# Mutating a minibinder against a DUF4145 domain

The target is a DUF4145 domain-containing protein from Cellvibrionales.

Target sequence: MPIFFEDFERTENSDEIFGVMGRALVIATRFDSMCKTLARAIDLKFPALLQRISDSDFESLIEKSKKKYSTLDKSIKKIELSRDLFVILDDARKARNAVVHDLAIGLEGCVDTKLDEVGFLSEVSKCIFDLARGEVLISNLIQVFNGEEPMRSDRILAYRDGVVSWVIEK

Starting binder sequence: MSEEGLSREDREYIRMFDRLRELARLLREAREEGFSDEFLREIIQAYARNPGIDPRDLVEAMLRAERRRQ

Every structure here is a computed model, and every verdict on binding is a prediction drawn from the modeled interface rather than a measurement.

1. The L23F+L27G mutant is expected to be a weaker binder than the starting design, which remains the working design. Both leucines lie in the binder's first helix and only graze target V144. The mutant cannot be placed reliably on the target, and such light contacts do not explain why, though glycine may destabilize the helix.

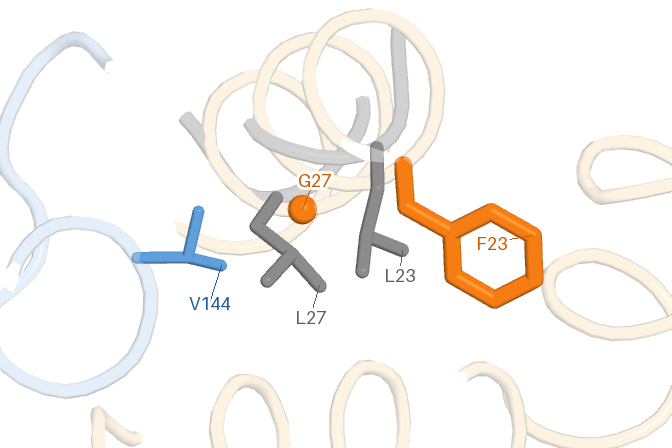
L23F+L27G overlaid on the earlier pose near target V144, with old side chains in gray, new ones in orange and target residues in blue. Throughout, dashed lines are the polar contacts of just the one model drawn; the text follows the consensus of the predictions, so the two can differ.

2. Y13R+M16Q gives a much poorer predicted binder and is dropped. In the first helix, binder Y13 lies against target I88, R133, I156 and L157 and hydrogen-bonds to the R133 backbone, while binder M16 covers target L85 and I88. No dependable pose emerges for the mutant. Charged and polar replacements probably suit this largely hydrophobic surface badly, although their effects cannot be separated.

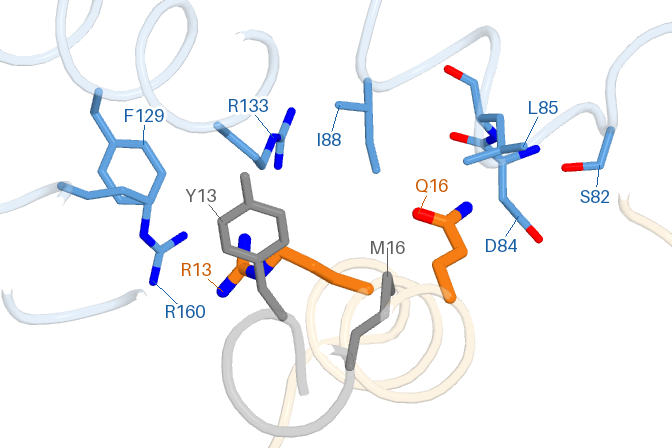
Y13R+M16Q with target residues including L85, I88 and R133.

3. With R28Q, predicted binding is about the same, so the working design stays. Binder R28, in the first helix, forms a salt bridge with target E149, whereas glutamine merely brushes target G147. The pose shifts, and binder R21 takes up a salt bridge with E149, which may make up for the loss.

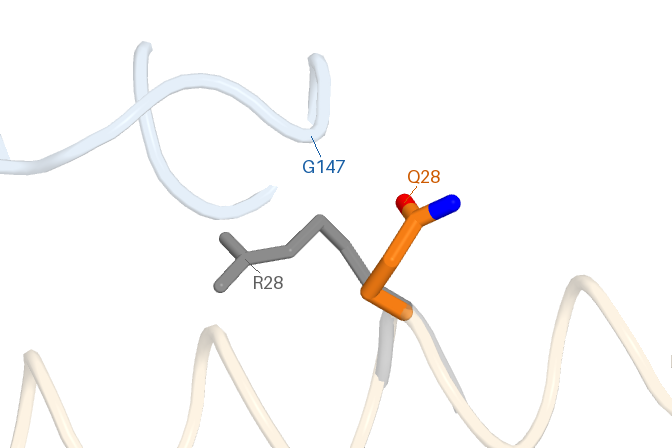
R28Q near target G147, with the old binder overlaid on the new pose.

4. D10S+R28D+R49S is expected to be a far weaker binder and is set aside. Binder D10, in the first helix, touches target L157 and pairs with target R160, and R28 pairs with target E149. Binder R49, in the second helix, only skims target E80 and S82. The mutant has no reliable pose. Giving up these salt bridges while placing an acid near E149 is a plausible cause.

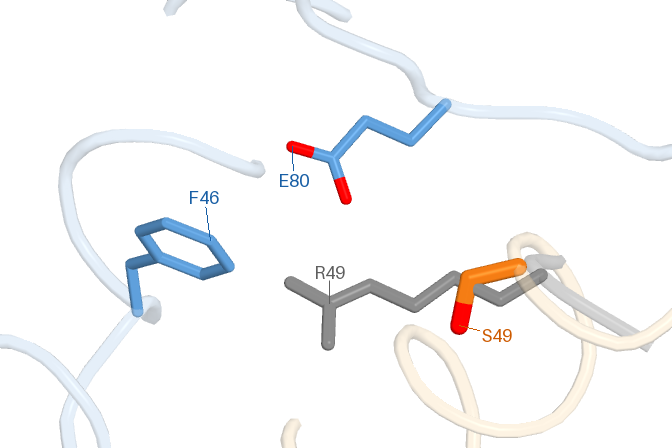
R49S overlaid on the earlier pose near target F46 and E80.

5. A48L makes a much better predicted binder and becomes the working design. The small alanine in the binder's second helix hardly reaches target S82 and L85. Leucine nestles against target L81, L141 and F145, and its backbone hydrogen-bonds to that of target S82. As the pose shifts, binder R21 trades hydrogen bonds to target M151 and S153 for a salt bridge with E149. The gain most likely comes from filling a hydrophobic hollow that alanine leaves empty.

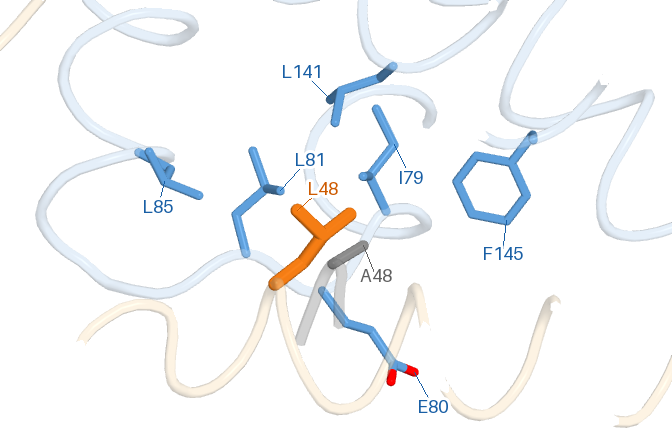
A48L among target residues including L81, L85, L141 and F145.

6. The Q45F+P51F mutant is a far poorer predicted binder than the working design and is discarded. In the binder's second helix, Q45 rests on target F145, and phenylalanine extends that contact to target I42, F46 and L49. In the following loop, binder P51 sits against target S82 and L85, but F51 only grazes K77 and S82. The pose moves, and binder L20 exchanges target L141 for L81, while binder R21 loses its salt bridge with E149. Added hydrophobic contact at one spot may not repay disturbance elsewhere.

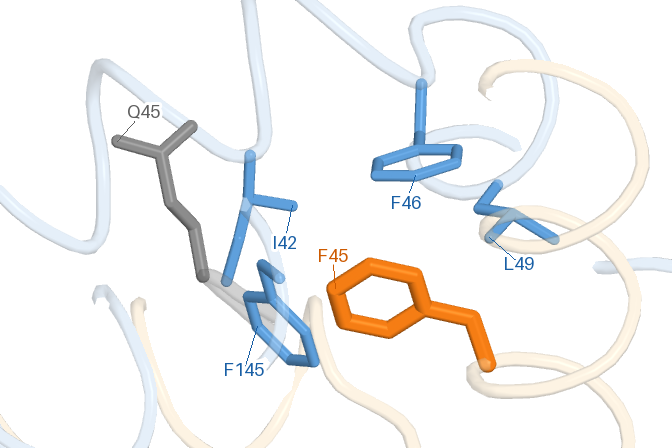
Q45F beside target I42, F46, L49 and F145, with the old binder overlaid on the new pose.

7. R15G+R41G+Q45F leaves predicted binding essentially unchanged and is not kept. Binder position 15, in the first helix, has no steady target contact either way. In the second helix, R41G gives up contact with target F145, while F45 meets target L49 and F145. In the shifted pose, binder L20 gains target N140 and V144, but binder M16 leaves I88 and binder R31 approaches the like-charged target K45. Gains and losses may cancel, and Q45F is evidently tolerable in this combination.

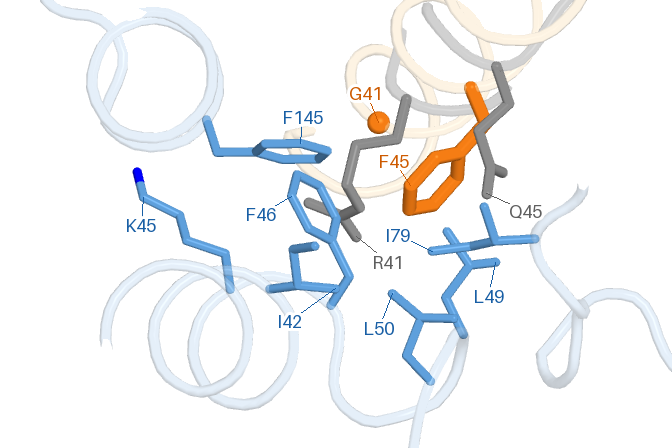
Q45F and R41G with target residues including F46, L49 and F145.

8. F17V is expected to be a weaker binder, so F17 stays. This ring in the binder's first helix spans target V136, L137, N140 and I156, while valine reaches only S153 and I156. Neighboring binder residues pick up contacts, but Y13 loses its hydrogen bond to the target R133 backbone. Valine is hydrophobic too, so the site seems to need size as well.

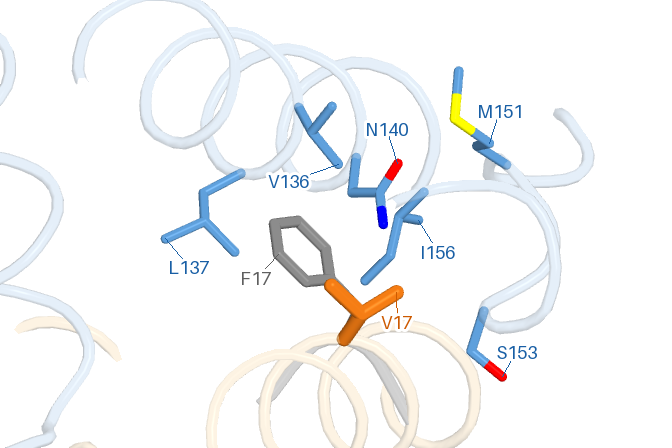
F17V near target V136, L137, N140, S153 and I156, with the old binder overlaid on the new pose.

9. R21K+A24K+R41K yields a much poorer predicted binder and is rejected. Binder R21, in the first helix, pairs with target E149, hydrogen-bonds to the P150 backbone and lies along P150 and R152; lysine just brushes S153. Binder A24 sits against target P150, whereas K24 meets V144 and G147. Binder K41 keeps target F145 and adds I42. The pose shifts, with binder I44 leaving target V144 and Q45 leaving F145. Lysine apparently fails to reproduce the R21 contacts, and extra bulk at 24 may displace the helix.

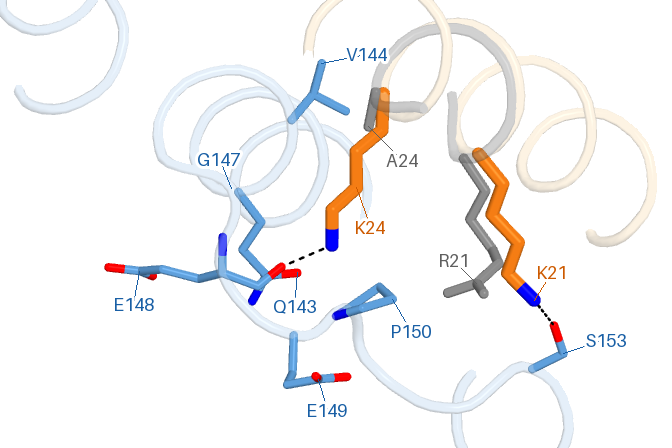
A24K and R21K near target V144, G147, E149, P150 and S153, with the old binder overlaid on the new pose.

10. Y13Q is a poorer predicted binder and is not carried forward. Of the tyrosine's contacts with target I88, R133, I156 and L157, glutamine keeps only I156, and the hydrogen bond to the R133 backbone disappears. Binder F17 gains target S153, apparently too little to compensate. This single mutation suggests that the broad ring and its hydroxyl matter in their own right.

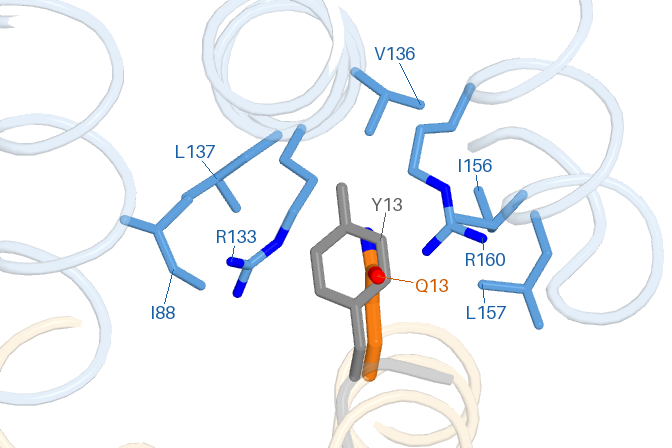
Y13Q with target residues including I88, R133, I156 and L157.

11. The D18E+P51F mutant is expected to be a stronger binder and takes over as the working design. Binder D18, in the first helix, hydrogen-bonds to target S153, which glutamate scarcely touches. In the loop, F51 leans on target L81 in place of proline's contacts with S82 and L85. Binder M16 also gains target D84, and binder L23 gains V144. Hydrophobic contact by F51 could help, but P51F also appears in mutant 6, so any benefit seems to depend on context, and neither mutation can take sole credit.

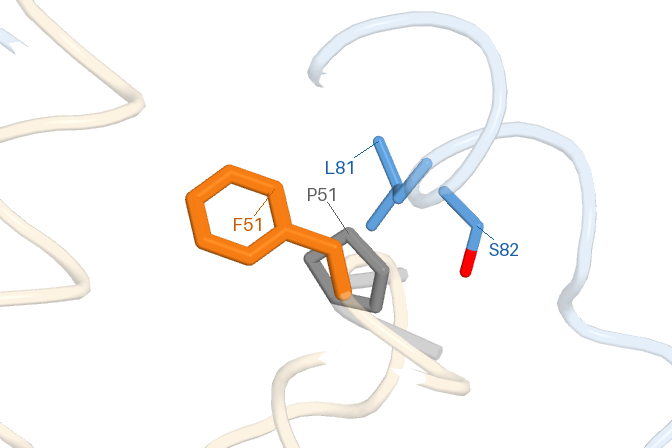
P51F near target L81 and S82, with the old binder overlaid on the new pose.

12. R21L+L26A+I53S is a better predicted binder and is adopted as the working design. Binder L21 lies against target E149 and P150 without arginine's polar bonds, and binder R25 supplies a salt bridge to E149 instead. Binder position 26, in the first helix, has no steady target contact either way, and I53S removes a faint loop contact with target L81. In the shifted pose, binder L48 gains contact with target L81 and the backbone hydrogen bond to S82, while binder F51 leaves L81 and L23 leaves V144. Dividing the work between L21 and R25 may be favorable, but no mutation is isolated.

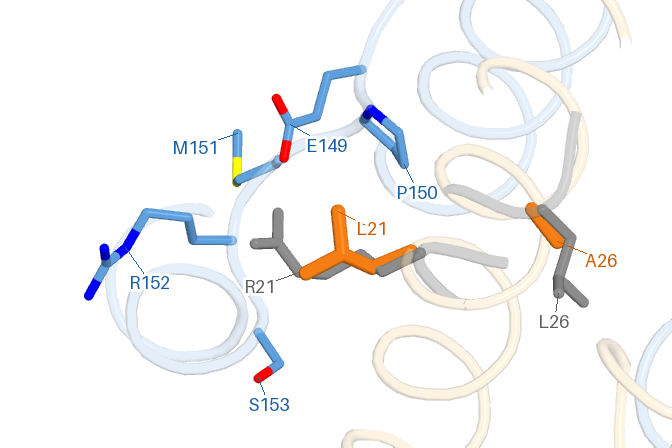
R21L and L26A with target residues including E149, P150 and R152.

13. For M1Y+M16L, the binding prediction hardly moves, and the working design is retained. The binder's first residue makes no steady target contact in either form. Binder M16 touches target D84, L85 and I88, while leucine keeps only L85. A hydrophobic side chain that reaches L85 may be enough here.

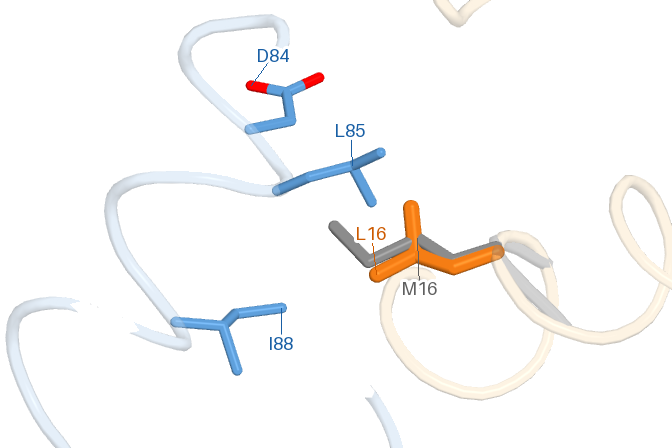
M16L beside target D84, L85 and I88.

14. L21K+I44N is expected to be a weaker binder and is left behind. Binder L21 rests on target E149 and P150, and binder I44, in the second helix, on target V144 and F145. Both replacements only skim those partners. Binder R25 also loses its salt bridge with E149, and binder Q45 and L48 lose F145. Polar side chains probably loosen this nonpolar packing, and, as in mutant 9, lysine at 21 forms no salt bridge.

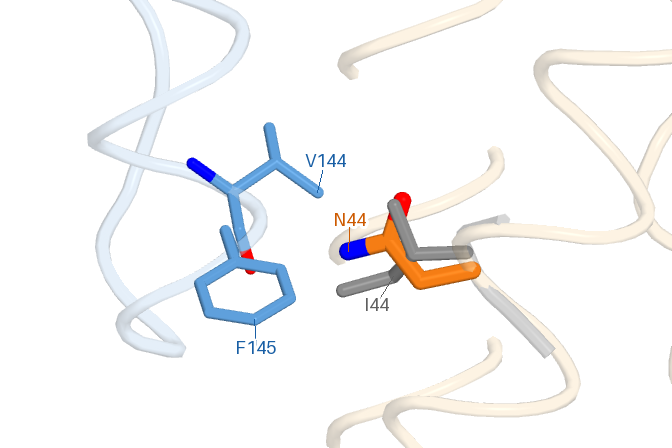
I44N beside target V144 and F145.

15. Y13K produces a far poorer predicted binder, so the tyrosine remains. No trustworthy pose is found once its packing against target I88, R133, I156 and L157 and its hydrogen bond are removed. Like arginine in mutant 2, lysine brings positive charge to a hydrophobic site beside target R133, which may be why both mutants fare worse than neutral Y13Q.

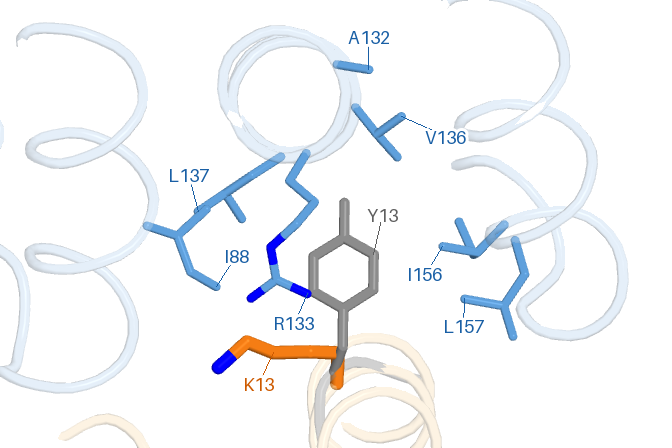
Y13K overlaid on the earlier pose near target I88, R133, I156 and L157.

16. E38M+I44M+F51V is expected to be a much weaker binder and is not kept. In the binder's second helix, E38M removes a slight contact with target K45, while M44 retains target V144 and F145 and adds L141. Binder F51, which by now rests on target L85, gives way to a valine that touches target S82 and forms a backbone hydrogen bond with it. The pose shifts, pulling binder M16 off target L85, A24 off P150 and L48 off L81. Those losses may contribute, but the contacts do not clearly explain so large a drop.

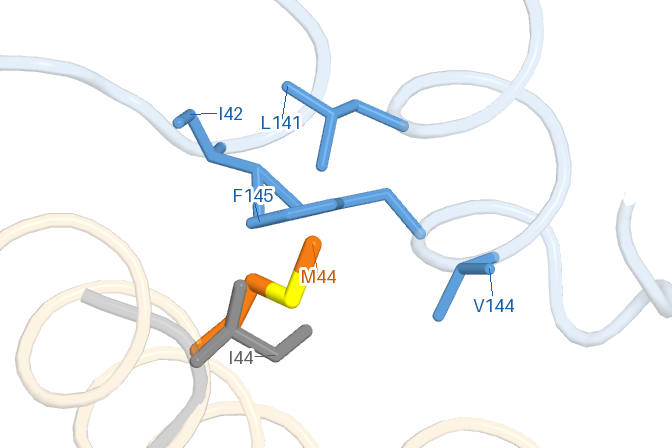
I44M near target I42, L141, V144 and F145, with the old binder overlaid on the new pose.

The best design overall is mutant 12, carrying D18E+R21L+L26A+A48L+P51F+I53S. It has a confidently modeled interface and is expected to be a much stronger binder than the starting design.

Final binder sequence: MSEEGLSREDREYIRMFERLLELARALREAREEGFSDEFLREIIQAYLRNFGSDPRDLVEAMLRAERRRQ

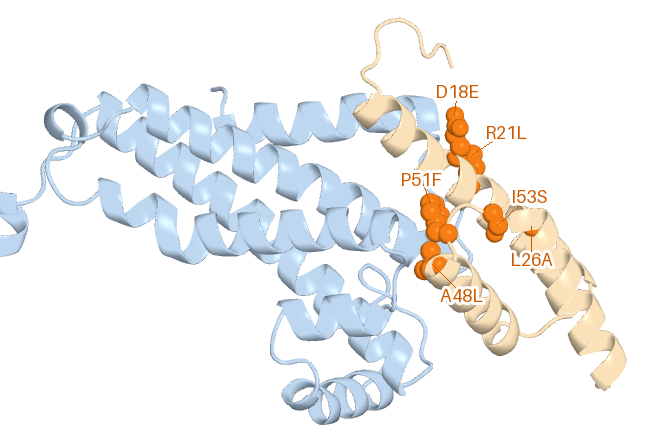
The final complex, with the target in pale blue, the binder in pale orange and side chains that differ from the start as orange spheres.

Against this target, the predictions favor hydrophobic packing from both binder helices. The clearest evidence is for leucine at binder position 48, against target L81, L141 and F145; tyrosine at 13, across target I88, R133, I156 and L157; and a large ring at 17, over target V136, L137, N140 and I156.

With less certainty, because these positions change only alongside others, they favor methionine or leucine at binder position 16 beside target L85, leucine at 21 and a small residue at 24 beside target P150, and isoleucine at 44 on target V144 and F145. The benefit of phenylalanine at 51 appears to depend on its setting. Salt bridges complete the modeled interface: binder D10 with target R160, binder R49 with target E80, and binder R25 and R28 with target E149, a role that can pass between arginines.

The predictions disfavor positive or small polar side chains at binder position 13 and shrinking the side chain at 17 or 48. More tentatively, they argue against lysine at 21 or 24, a polar residue at 44, an acid facing target E149, and added bulk that unseats the surrounding contacts.